# Designing a minibinder against a Tol-Pal-associated thioesterase

A tyrosine at the end of an exposed beta strand is the landmark of this site, offering a binder both an aromatic ring to lean on and a backbone to pair with. It belongs to our target, the bacterial Tol-Pal system-associated acyl-CoA thioesterase.

Target sequence: MTNKASNKNDTPYALPIRIYYEDTDAGGVVYHSNYLNFFERARTEWLRDLGYEQDVLREEENIVFVVRSVSIDYLKPALFNDEVMATAEIKKIGRSSMEISQKIVRKKNADMEVLASATVVIVCVNTTRFKPVKIPEAIRRAMEVTTNC

Starting binder, 66 residues: SDMIREILEAVVEELKREGAQFYFLELRDYEGTYYYVYAQRRDNVYEFTVEDDNGNVRVYTFDVNQ

Folding the sequences together gives this model.
Amino acid sequence: MTNKASNKNDTPYALPIRIYYEDTDAGGVVYHSNYLNFFERARTEWLRDLGYEQDVLREEENIVFVVRSVSIDYLKPALFNDEVMATAEIKKIGRSSMEISQKIVRKKNADMEVLASATVVIVCVNTTRFKPVKIPEAIRRAMEVTTNC
Amino acid sequence: SDMIREILEAVVEELKREGAQFYFLELRDYEGTYYYVYAQRRDNVYEFTVEDDNGNVRVYTFDVNQ
């Protein structure tokens, strides 16, 4: 239907994802590794929705965002044909790094059931020397507007 | 079938794409077991050291060219 980002000051960015058999084992249970792929997809689309294509950033700005660490809790399995949301929300933004809270959620009655919860640390690095560099100010401002902080 | 190896295969693809030299992963599976993972690249190999909360340690290696 839509992968439109949530508007500022209300809700974190959320990417809708339908679970297909290709995402699952023989029993229809999503592989643990695919949660990481869903999170990466959500971060990519979030940045795109803010107006930034990662290939352009690499080519024209000589920067790339790399994952330094992940802490993930697998709480409940996602299943074939589930409609889930992969969320992304800034927890902390430093000079060269961002700490991002990400969840996979499924609608359950009137509530949203959390299936997996993660904290991902991303570092902005220079592509030539692969050393941390300052997050571009425009990107920082765009991300700060969406975090309700 | 090996949950840890499946996760590490996905992580390796990300590390290769990003050119990363090291990586930390902490996870808790559905049964509540914690795993601590450190990856380091040496030449064309990523070496993952995985420790569970009983102190068991296992090492996995992945060739960058695969």

All structures and changes in binding described here are computed, not measured.

The binder lays its first strand alongside the target's, making backbone hydrogen bonds from target Arg68 to that tyrosine, Tyr74. Its first helix covers the neighbouring surface, from target Tyr31 and His32 across to Val66 and Val67. Each step mutates the best design so far, the incumbent, and is compared with it.

## Step 1: Ile7 to Tyr and Asp29 to Met

Binder Ile7, in the first helix, rests against target His32 and Tyr74, while binder Asp29, in the first strand, only grazes Tyr74. The short version for making them Tyr and Met: much worse predicted binding.

The variant cannot be placed on the target with confidence. A tyrosine may be too bulky for the space Ile7 occupies, but either mutation could be responsible. The starting design stays.

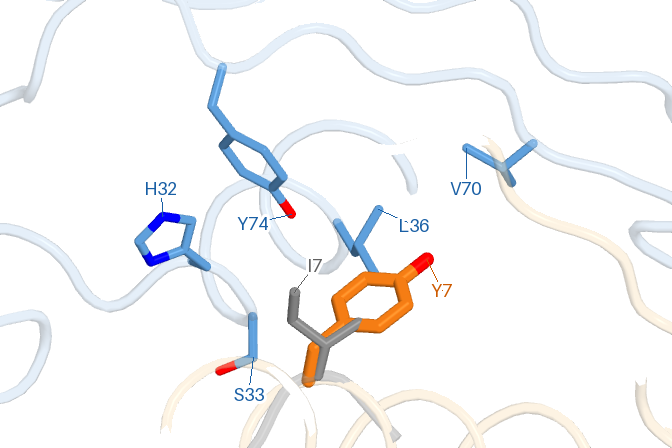
Ile7 to Tyr is overlaid on the earlier pose, with the old side chain gray, the new one orange, and target His32, Ser33, Leu36, Val70 and Tyr74 blue. In every panel, a dashed line is a polar contact in that particular model; some don't hold up in repeat predictions, and the text doesn't count them.

## Step 2: Glu6 to Ile and Tyr23 to Trp

On the binder's helix, Glu6 touches target Tyr31; on its strand, Tyr23 touches target Val67. With Ile and Trp in their places, the interaction is predicted to be strongly disfavoured.

Again there is no reliable pose to inspect. The larger indole might crowd the paired strands, or position 6 might need a longer polar side chain. Neither mutation is kept.

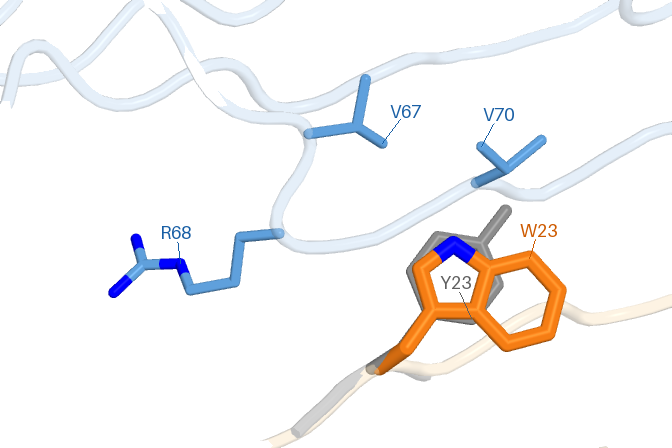
Tyr23 to Trp is overlaid on the earlier pose beside target Val67, Arg68 and Val70.

## Step 3: Ala10 to Val

Binder Ala10 sits in the helix, scarcely reaching target Ser33 and Asn37. Valine here is predicted to be highly beneficial for binding, and the variant becomes the incumbent.

Val10 settles against target Ser33, Leu36 and Asn37, while binder Ile7 trades its contact with target Tyr74 for one with Ser33. The added methyl groups probably fill a gap between the binder's helix and the target's.

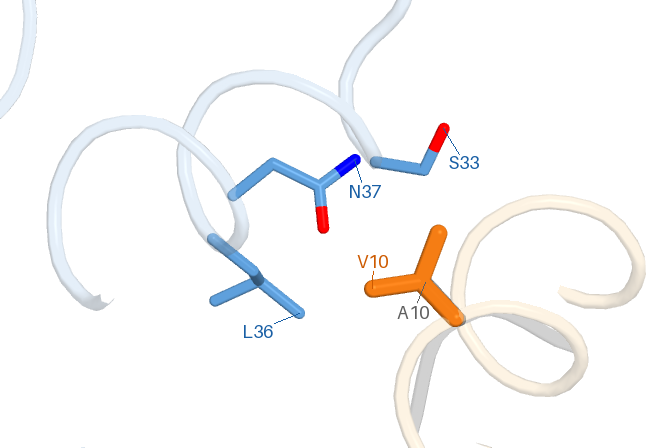
Ala10 to Val is shown with target Ser33, Leu36 and Asn37.

## Step 4: Glu26 to His

Binder Glu26 lies in the paired strand, its backbone bonded to target Val70 and Ile72. It also touches and hydrogen-bonds to target Ser71. Histidine leaves the modelled hold on the target tighter, and is carried forward.

His26 keeps the backbone pairing and still lies against Ser71, though the hydrogen bond to that serine is gone. A ring may cover the serine better, or a mostly neutral side chain may cost less to take out of water than a carboxylate.

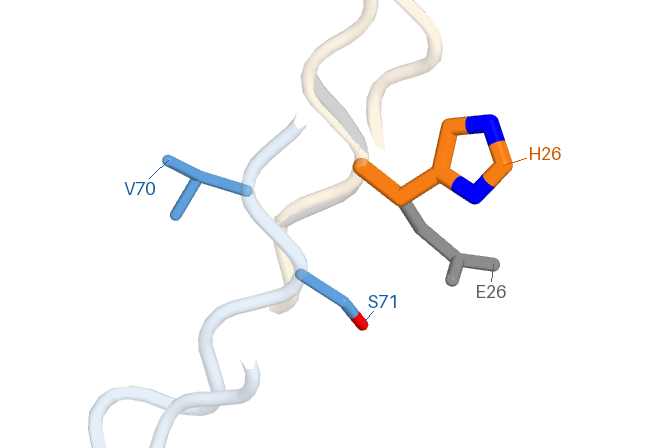
Glu26 to His is shown with target Val70 and Ser71.

## Step 5: Phe24 to Ile and Tyr30 to Asn

Binder Phe24 pairs with target Arg68 and Val70 and covers Ser69. Binder Tyr30, in the loop after the strand, nestles among target His32, Tyr74, Leu75, Lys76 and Pro77 and hydrogen-bonds to Tyr35. Set against the incumbent, the variant with Ile and Asn has inferior predicted binding and is dropped.

Ile24 preserves the old contacts. Asn30 gains a backbone bond to Tyr74 but otherwise touches only Leu75. Emptying the tyrosine's niche is a plausible cost, although the two mutations are not separated.

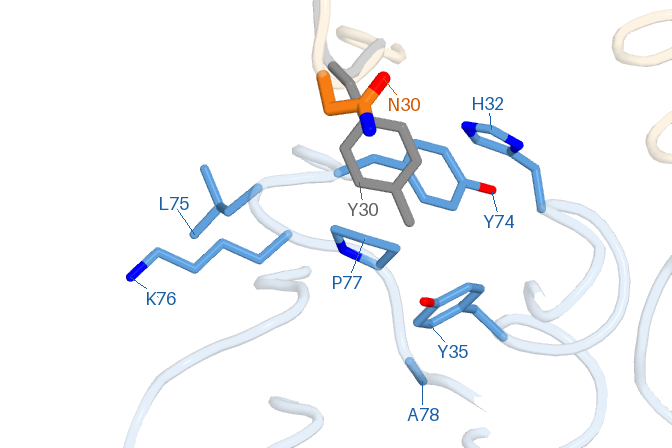
Tyr30 to Asn is shown with target His32, Tyr35 and Tyr74 through Ala78.

## Step 6: Met3 to Phe and Leu27 to Gly

Binder Met3, early in the helix, touches target His32, and binder Leu27, in the strand, leans on target Tyr74. With Phe and Gly there, predicted affinity decreases sharply, so the incumbent stands.

Phe3 reaches both His32 and Tyr74, but Gly27 only brushes target Ile72 and Asp73. Among other shifts, binder Arg28 loses its backbone pairing with Ile72 and gains a hydrogen bond to Asp73. Glycine may loosen the strand as well as remove hydrophobic bulk, though Phe3 could share the blame.

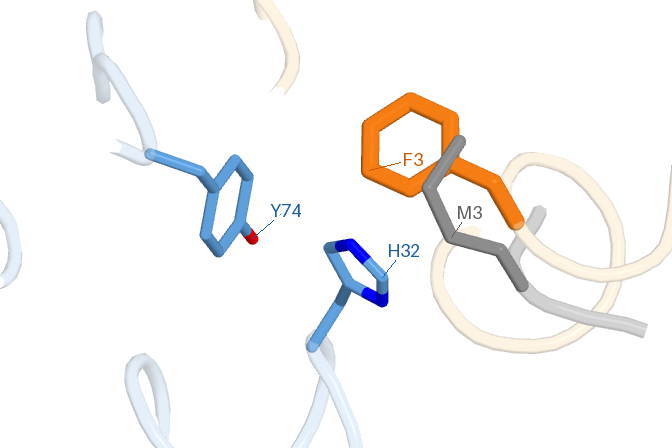
Met3 to Phe is shown with target His32 and Tyr74.

## Step 7: Glu14 to Gln and Glu18 to Gln

In the incumbent's helix, Glu14 forms a salt bridge with target Arg43 and touches Val67. Binder Glu18 lies against target Val66 and hydrogen-bonds to the backbone of Val67. In brief, making both glutamine predicts better binding, and both mutations are kept.

The glutamines retain those contacts apart from the salt bridge, and binder Arg17 gains one with target Glu40. Neutral amides probably suit this valine patch better than carboxylates do, but we cannot divide the gain between them.

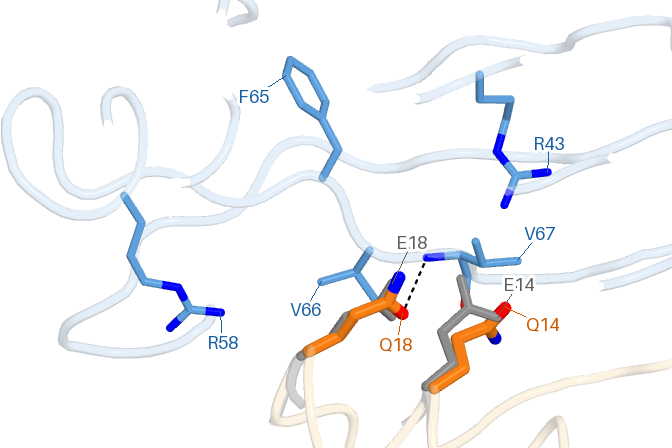
Glu14 to Gln and Glu18 to Gln are shown with target Arg43, Arg58, Phe65, Val66 and Val67.

## Step 8: Tyr23 to Phe and Leu25 to Met

In the binder's strand, Tyr23 now contacts target Val67 and Val70, and Leu25 also meets Val70. With Phe and Met substituted, the interaction is expected to be essentially unaffected, and the incumbent stays.

Phe23 adds contacts with target Arg68 and Ser69, and Met25 extends to target Leu36. Touching more residues brings no evident advantage, perhaps because the original side chains already cover this hydrophobic surface adequately.

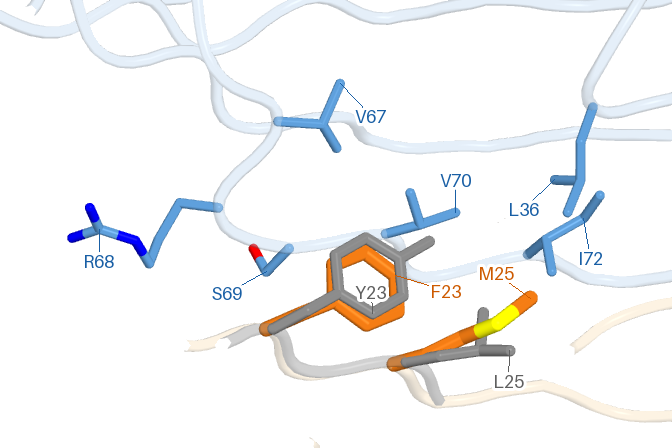
Tyr23 to Phe and Leu25 to Met are shown with target Leu36, Val67 through Val70, and Ile72.

## Step 9: Tyr23 to Ser and His26 to Tyr

Binder Tyr23, over target Val67 and Val70, becomes serine, and binder His26, against target Ser71, becomes tyrosine. The pair is predicted to be severely detrimental to binding and is discarded.

Ser23 makes a backbone bond with target Arg68 but no longer covers the valines, whereas Tyr26 reproduces the histidine's contacts. Lost hydrophobic cover is the most visible explanation, although the bigger ring at 26 is never tested alone.

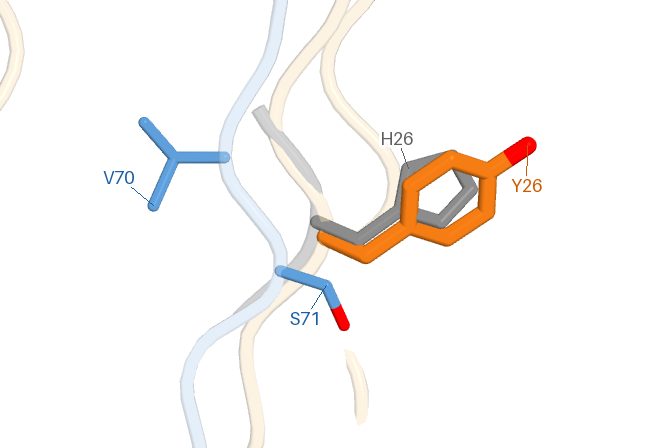
His26 to Tyr is shown with target Val70 and Ser71.

## Step 10: Glu6 to Arg and Asp53 to Pro

Binder Glu6 rests on target Tyr31, while binder Asp53 sits in a loop with no persistent target contact. Arg and Pro at these positions tighten the predicted hold, giving a new incumbent.

Arg6 both lies against Tyr31 and hydrogen-bonds to it, as suits a long side chain with a flat, polar tip. Binder Arg28 also recovers the salt bridge to target Asp73 seen at the start. Pro53 stays clear of the interface, but might contribute by stiffening its loop.

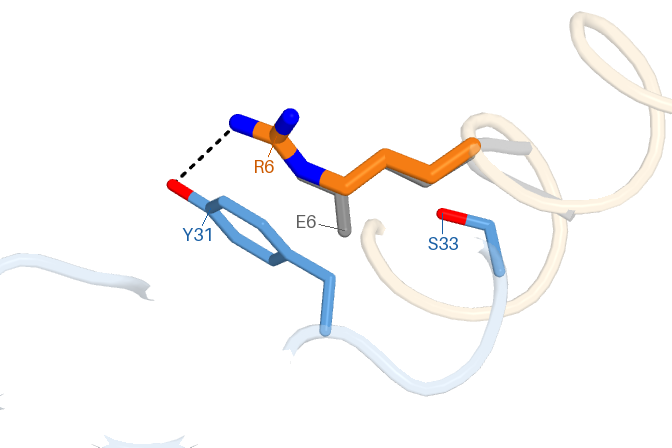
Glu6 to Arg is shown with target Tyr31 and Ser33.

## Step 11: Tyr23 to Phe and Asp29 to Asn

Binder Tyr23, on target Val67 and Val70, loses its hydroxyl, and binder Asp29, skimming target His32 and Tyr74, loses its charge. Computed binding is about indistinguishable from the incumbent's, so neither mutation is adopted.

Phe23 again spans target Val67 through Val70, while binder Phe24 slips off Ser69. Asn29 remains as peripheral as the aspartate, which may be why its charge seems to matter little.

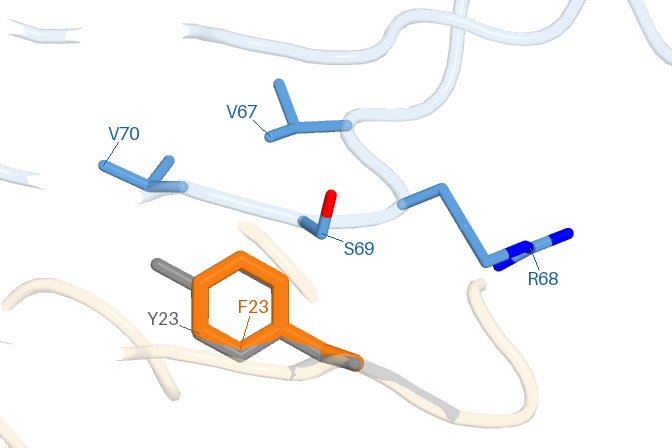
Tyr23 to Phe is shown with target Val67, Arg68, Ser69 and Val70.

## Step 12: Tyr23 to Met and His26 to Gly

Methionine replaces the binder's ring over target Val67 and Val70, and glycine replaces its ring against target Ser71. Predicted affinity decreases relative to the incumbent, which is retained.

Met23 still reaches both valines. Gly26 keeps the backbone bonds but has no side chain to lay on Ser71. That loss, with glycine's flexibility, could explain the decline, though methionine may also be a poorer cover than an aromatic ring.

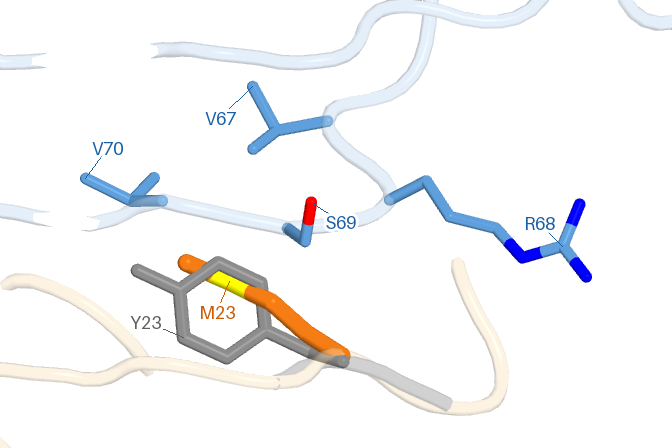
Tyr23 to Met is shown with target Val67, Arg68, Ser69 and Val70.

## Step 13: Tyr23 to Phe and Leu25 to Met

The pair from step 8 returns, now in a binder carrying Arg6 and Pro53. Binder Tyr23 and Leu25 both touch target Val70, and the tyrosine also touches Val67. The prediction, in short, is no real change in binding, and the incumbent stays.

Phe23 and Met25 make the same additional contacts as before, while binder Gln14 shifts from target Val67 to Glu40. This looks like an equivalent way of covering the same surface.

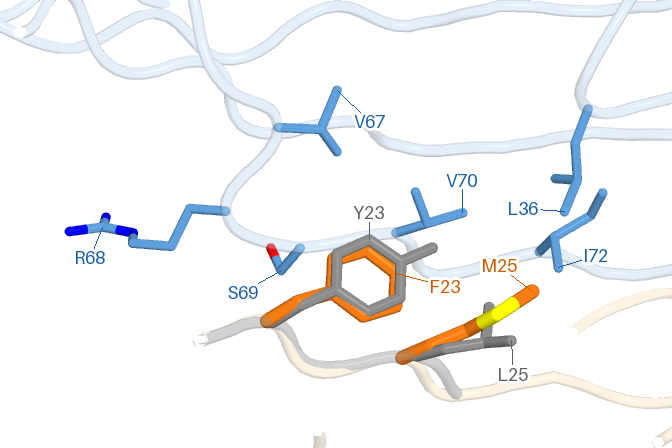
Tyr23 to Phe and Leu25 to Met appear beside target Leu36, Val67 through Val70, and Ile72.

## Step 14: Tyr23 to Phe

Binder Tyr23, over target Val67 and Val70, now becomes phenylalanine with no accompanying mutation. The modelled interaction is practically unaffected, so tyrosine remains.

Phe23 picks up target Arg68 and Ser69, binder Phe24 loses Ser69, and binder Gln14 gains target Glu40. With the mutation isolated, we can infer that the hydroxyl contributes little and either ring serves.

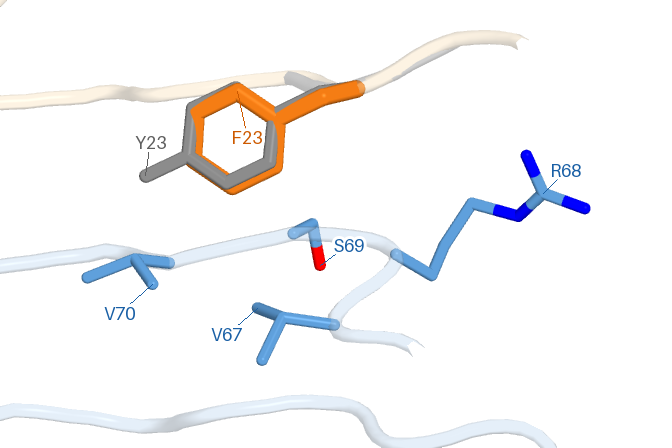
Tyr23 to Phe appears beside target Val67 through Val70.

## Step 15: Val59 to Ile

Binder Val59 lies in the fourth strand and has no lasting contact with the target. Isoleucine is predicted to be neutral for binding and is not kept.

Ile59 does not engage the target either. Exchanging one beta-branched residue for another away from the interface presumably disturbs little.

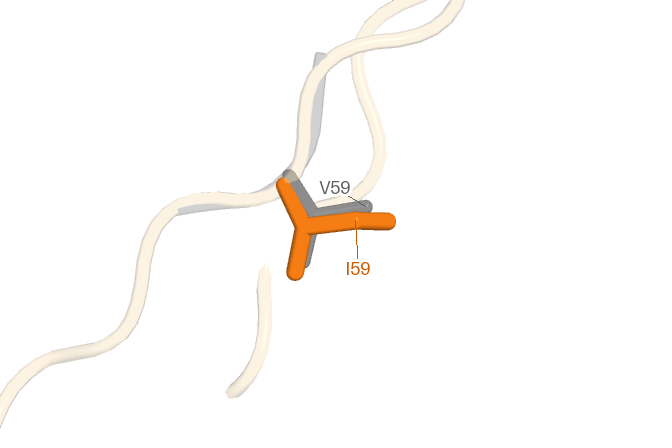
Val59 to Ile is shown with no target residue near enough to draw.

## Step 16: Phe22 to Leu and Asp29 to Asn

Near one end of the binder's first strand, Phe22 lies against target Arg68; at the other, Asp29 just grazes target His32 and Tyr74. Leu and Asn leave the predicted hold looser, and the incumbent stands.

Leu22 makes only glancing contact with target Val67 and Arg68, and Asn29 stays marginal. An aromatic face may suit the arginine better than leucine does. Asn29 was tolerated in step 11, which supports that reading, but Leu22 is not tested alone.

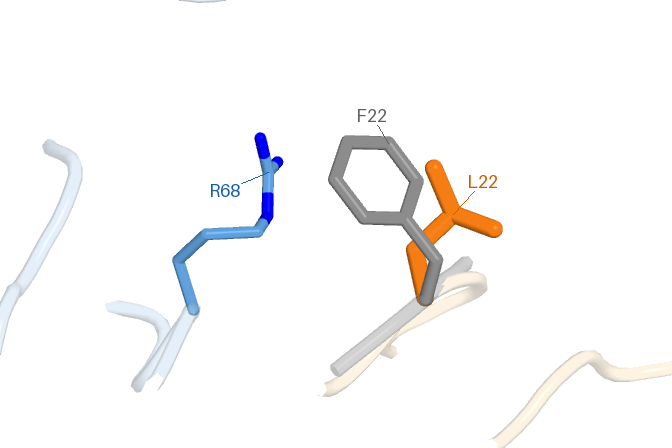
Phe22 to Leu is shown with target Arg68.

## Step 17: Arg6 to Thr

Binder Arg6 reaches from the helix to lie against target Tyr31 and hydrogen-bond to it. Compared with the incumbent, the threonine variant has inferior computed binding and is set aside.

Thr6 loses Tyr31 and hardly reaches target Ser33. It is probably too short, and it is also a poorer helix former. This single mutation supports a real contribution from Arg6, without telling us what binder Pro53 does.

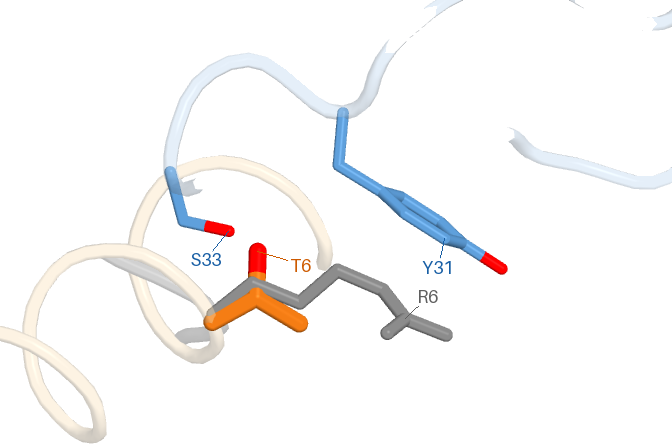
Arg6 to Thr is shown with target Tyr31 and Ser33.

## The resulting design

The best design is the one from step 10, carrying Glu6 to Arg, Ala10 to Val, Glu14 to Gln, Glu18 to Gln, Glu26 to His and Asp53 to Pro. Its predicted binding is far better than the start's, and its interface is modelled with confidence.

Final sequence: SDMIRRILEVVVEQLKRQGAQFYFLHLRDYEGTYYYVYAQRRDNVYEFTVEDPNGNVRVYTFDVNQ

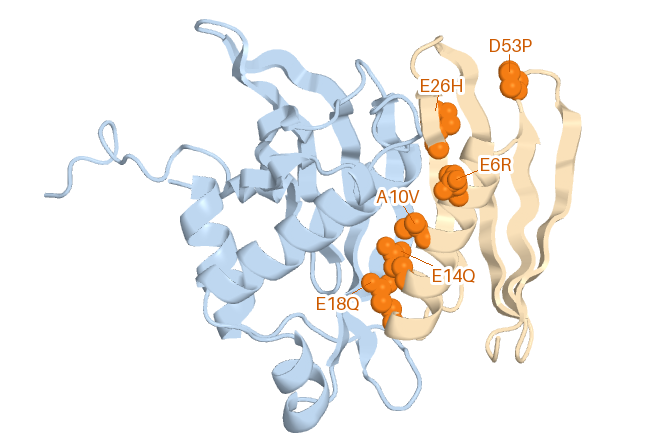
The whole final complex is shown with the target pale blue, the binder pale orange, and side chains that differ from the start as orange spheres.

## What this target wants

The predictions favour a binder strand whose positions 24, 26 and 28 pair with the target backbone from Arg68 to Tyr74. Around that pairing, the best binder places Phe22 against target Arg68, Tyr23 (Phe does as well) over target Val67 and Val70, and a hydrophobic residue at 25. Histidine is preferred to glutamate at 26. Binder Leu27 and Tyr30 engage target Tyr74 and its surroundings, and binder Arg28 forms a salt bridge with target Asp73.

On the binder's helix, the clearest predicted gain comes from valine at 10, against target Ser33 and Asn37. The models also favour arginine at 6 for target Tyr31, and glutamines at 14 and 18 together beside the target's valines, with binder Arg17 meeting target Glu40.

They disfavour shortening binder position 6 to threonine. Variants with glycine in the paired strand, smaller side chains at 22, 23 or 30, or bulkier ones at 7 or 23 also fare worse, though each of those warnings rests on a double mutation.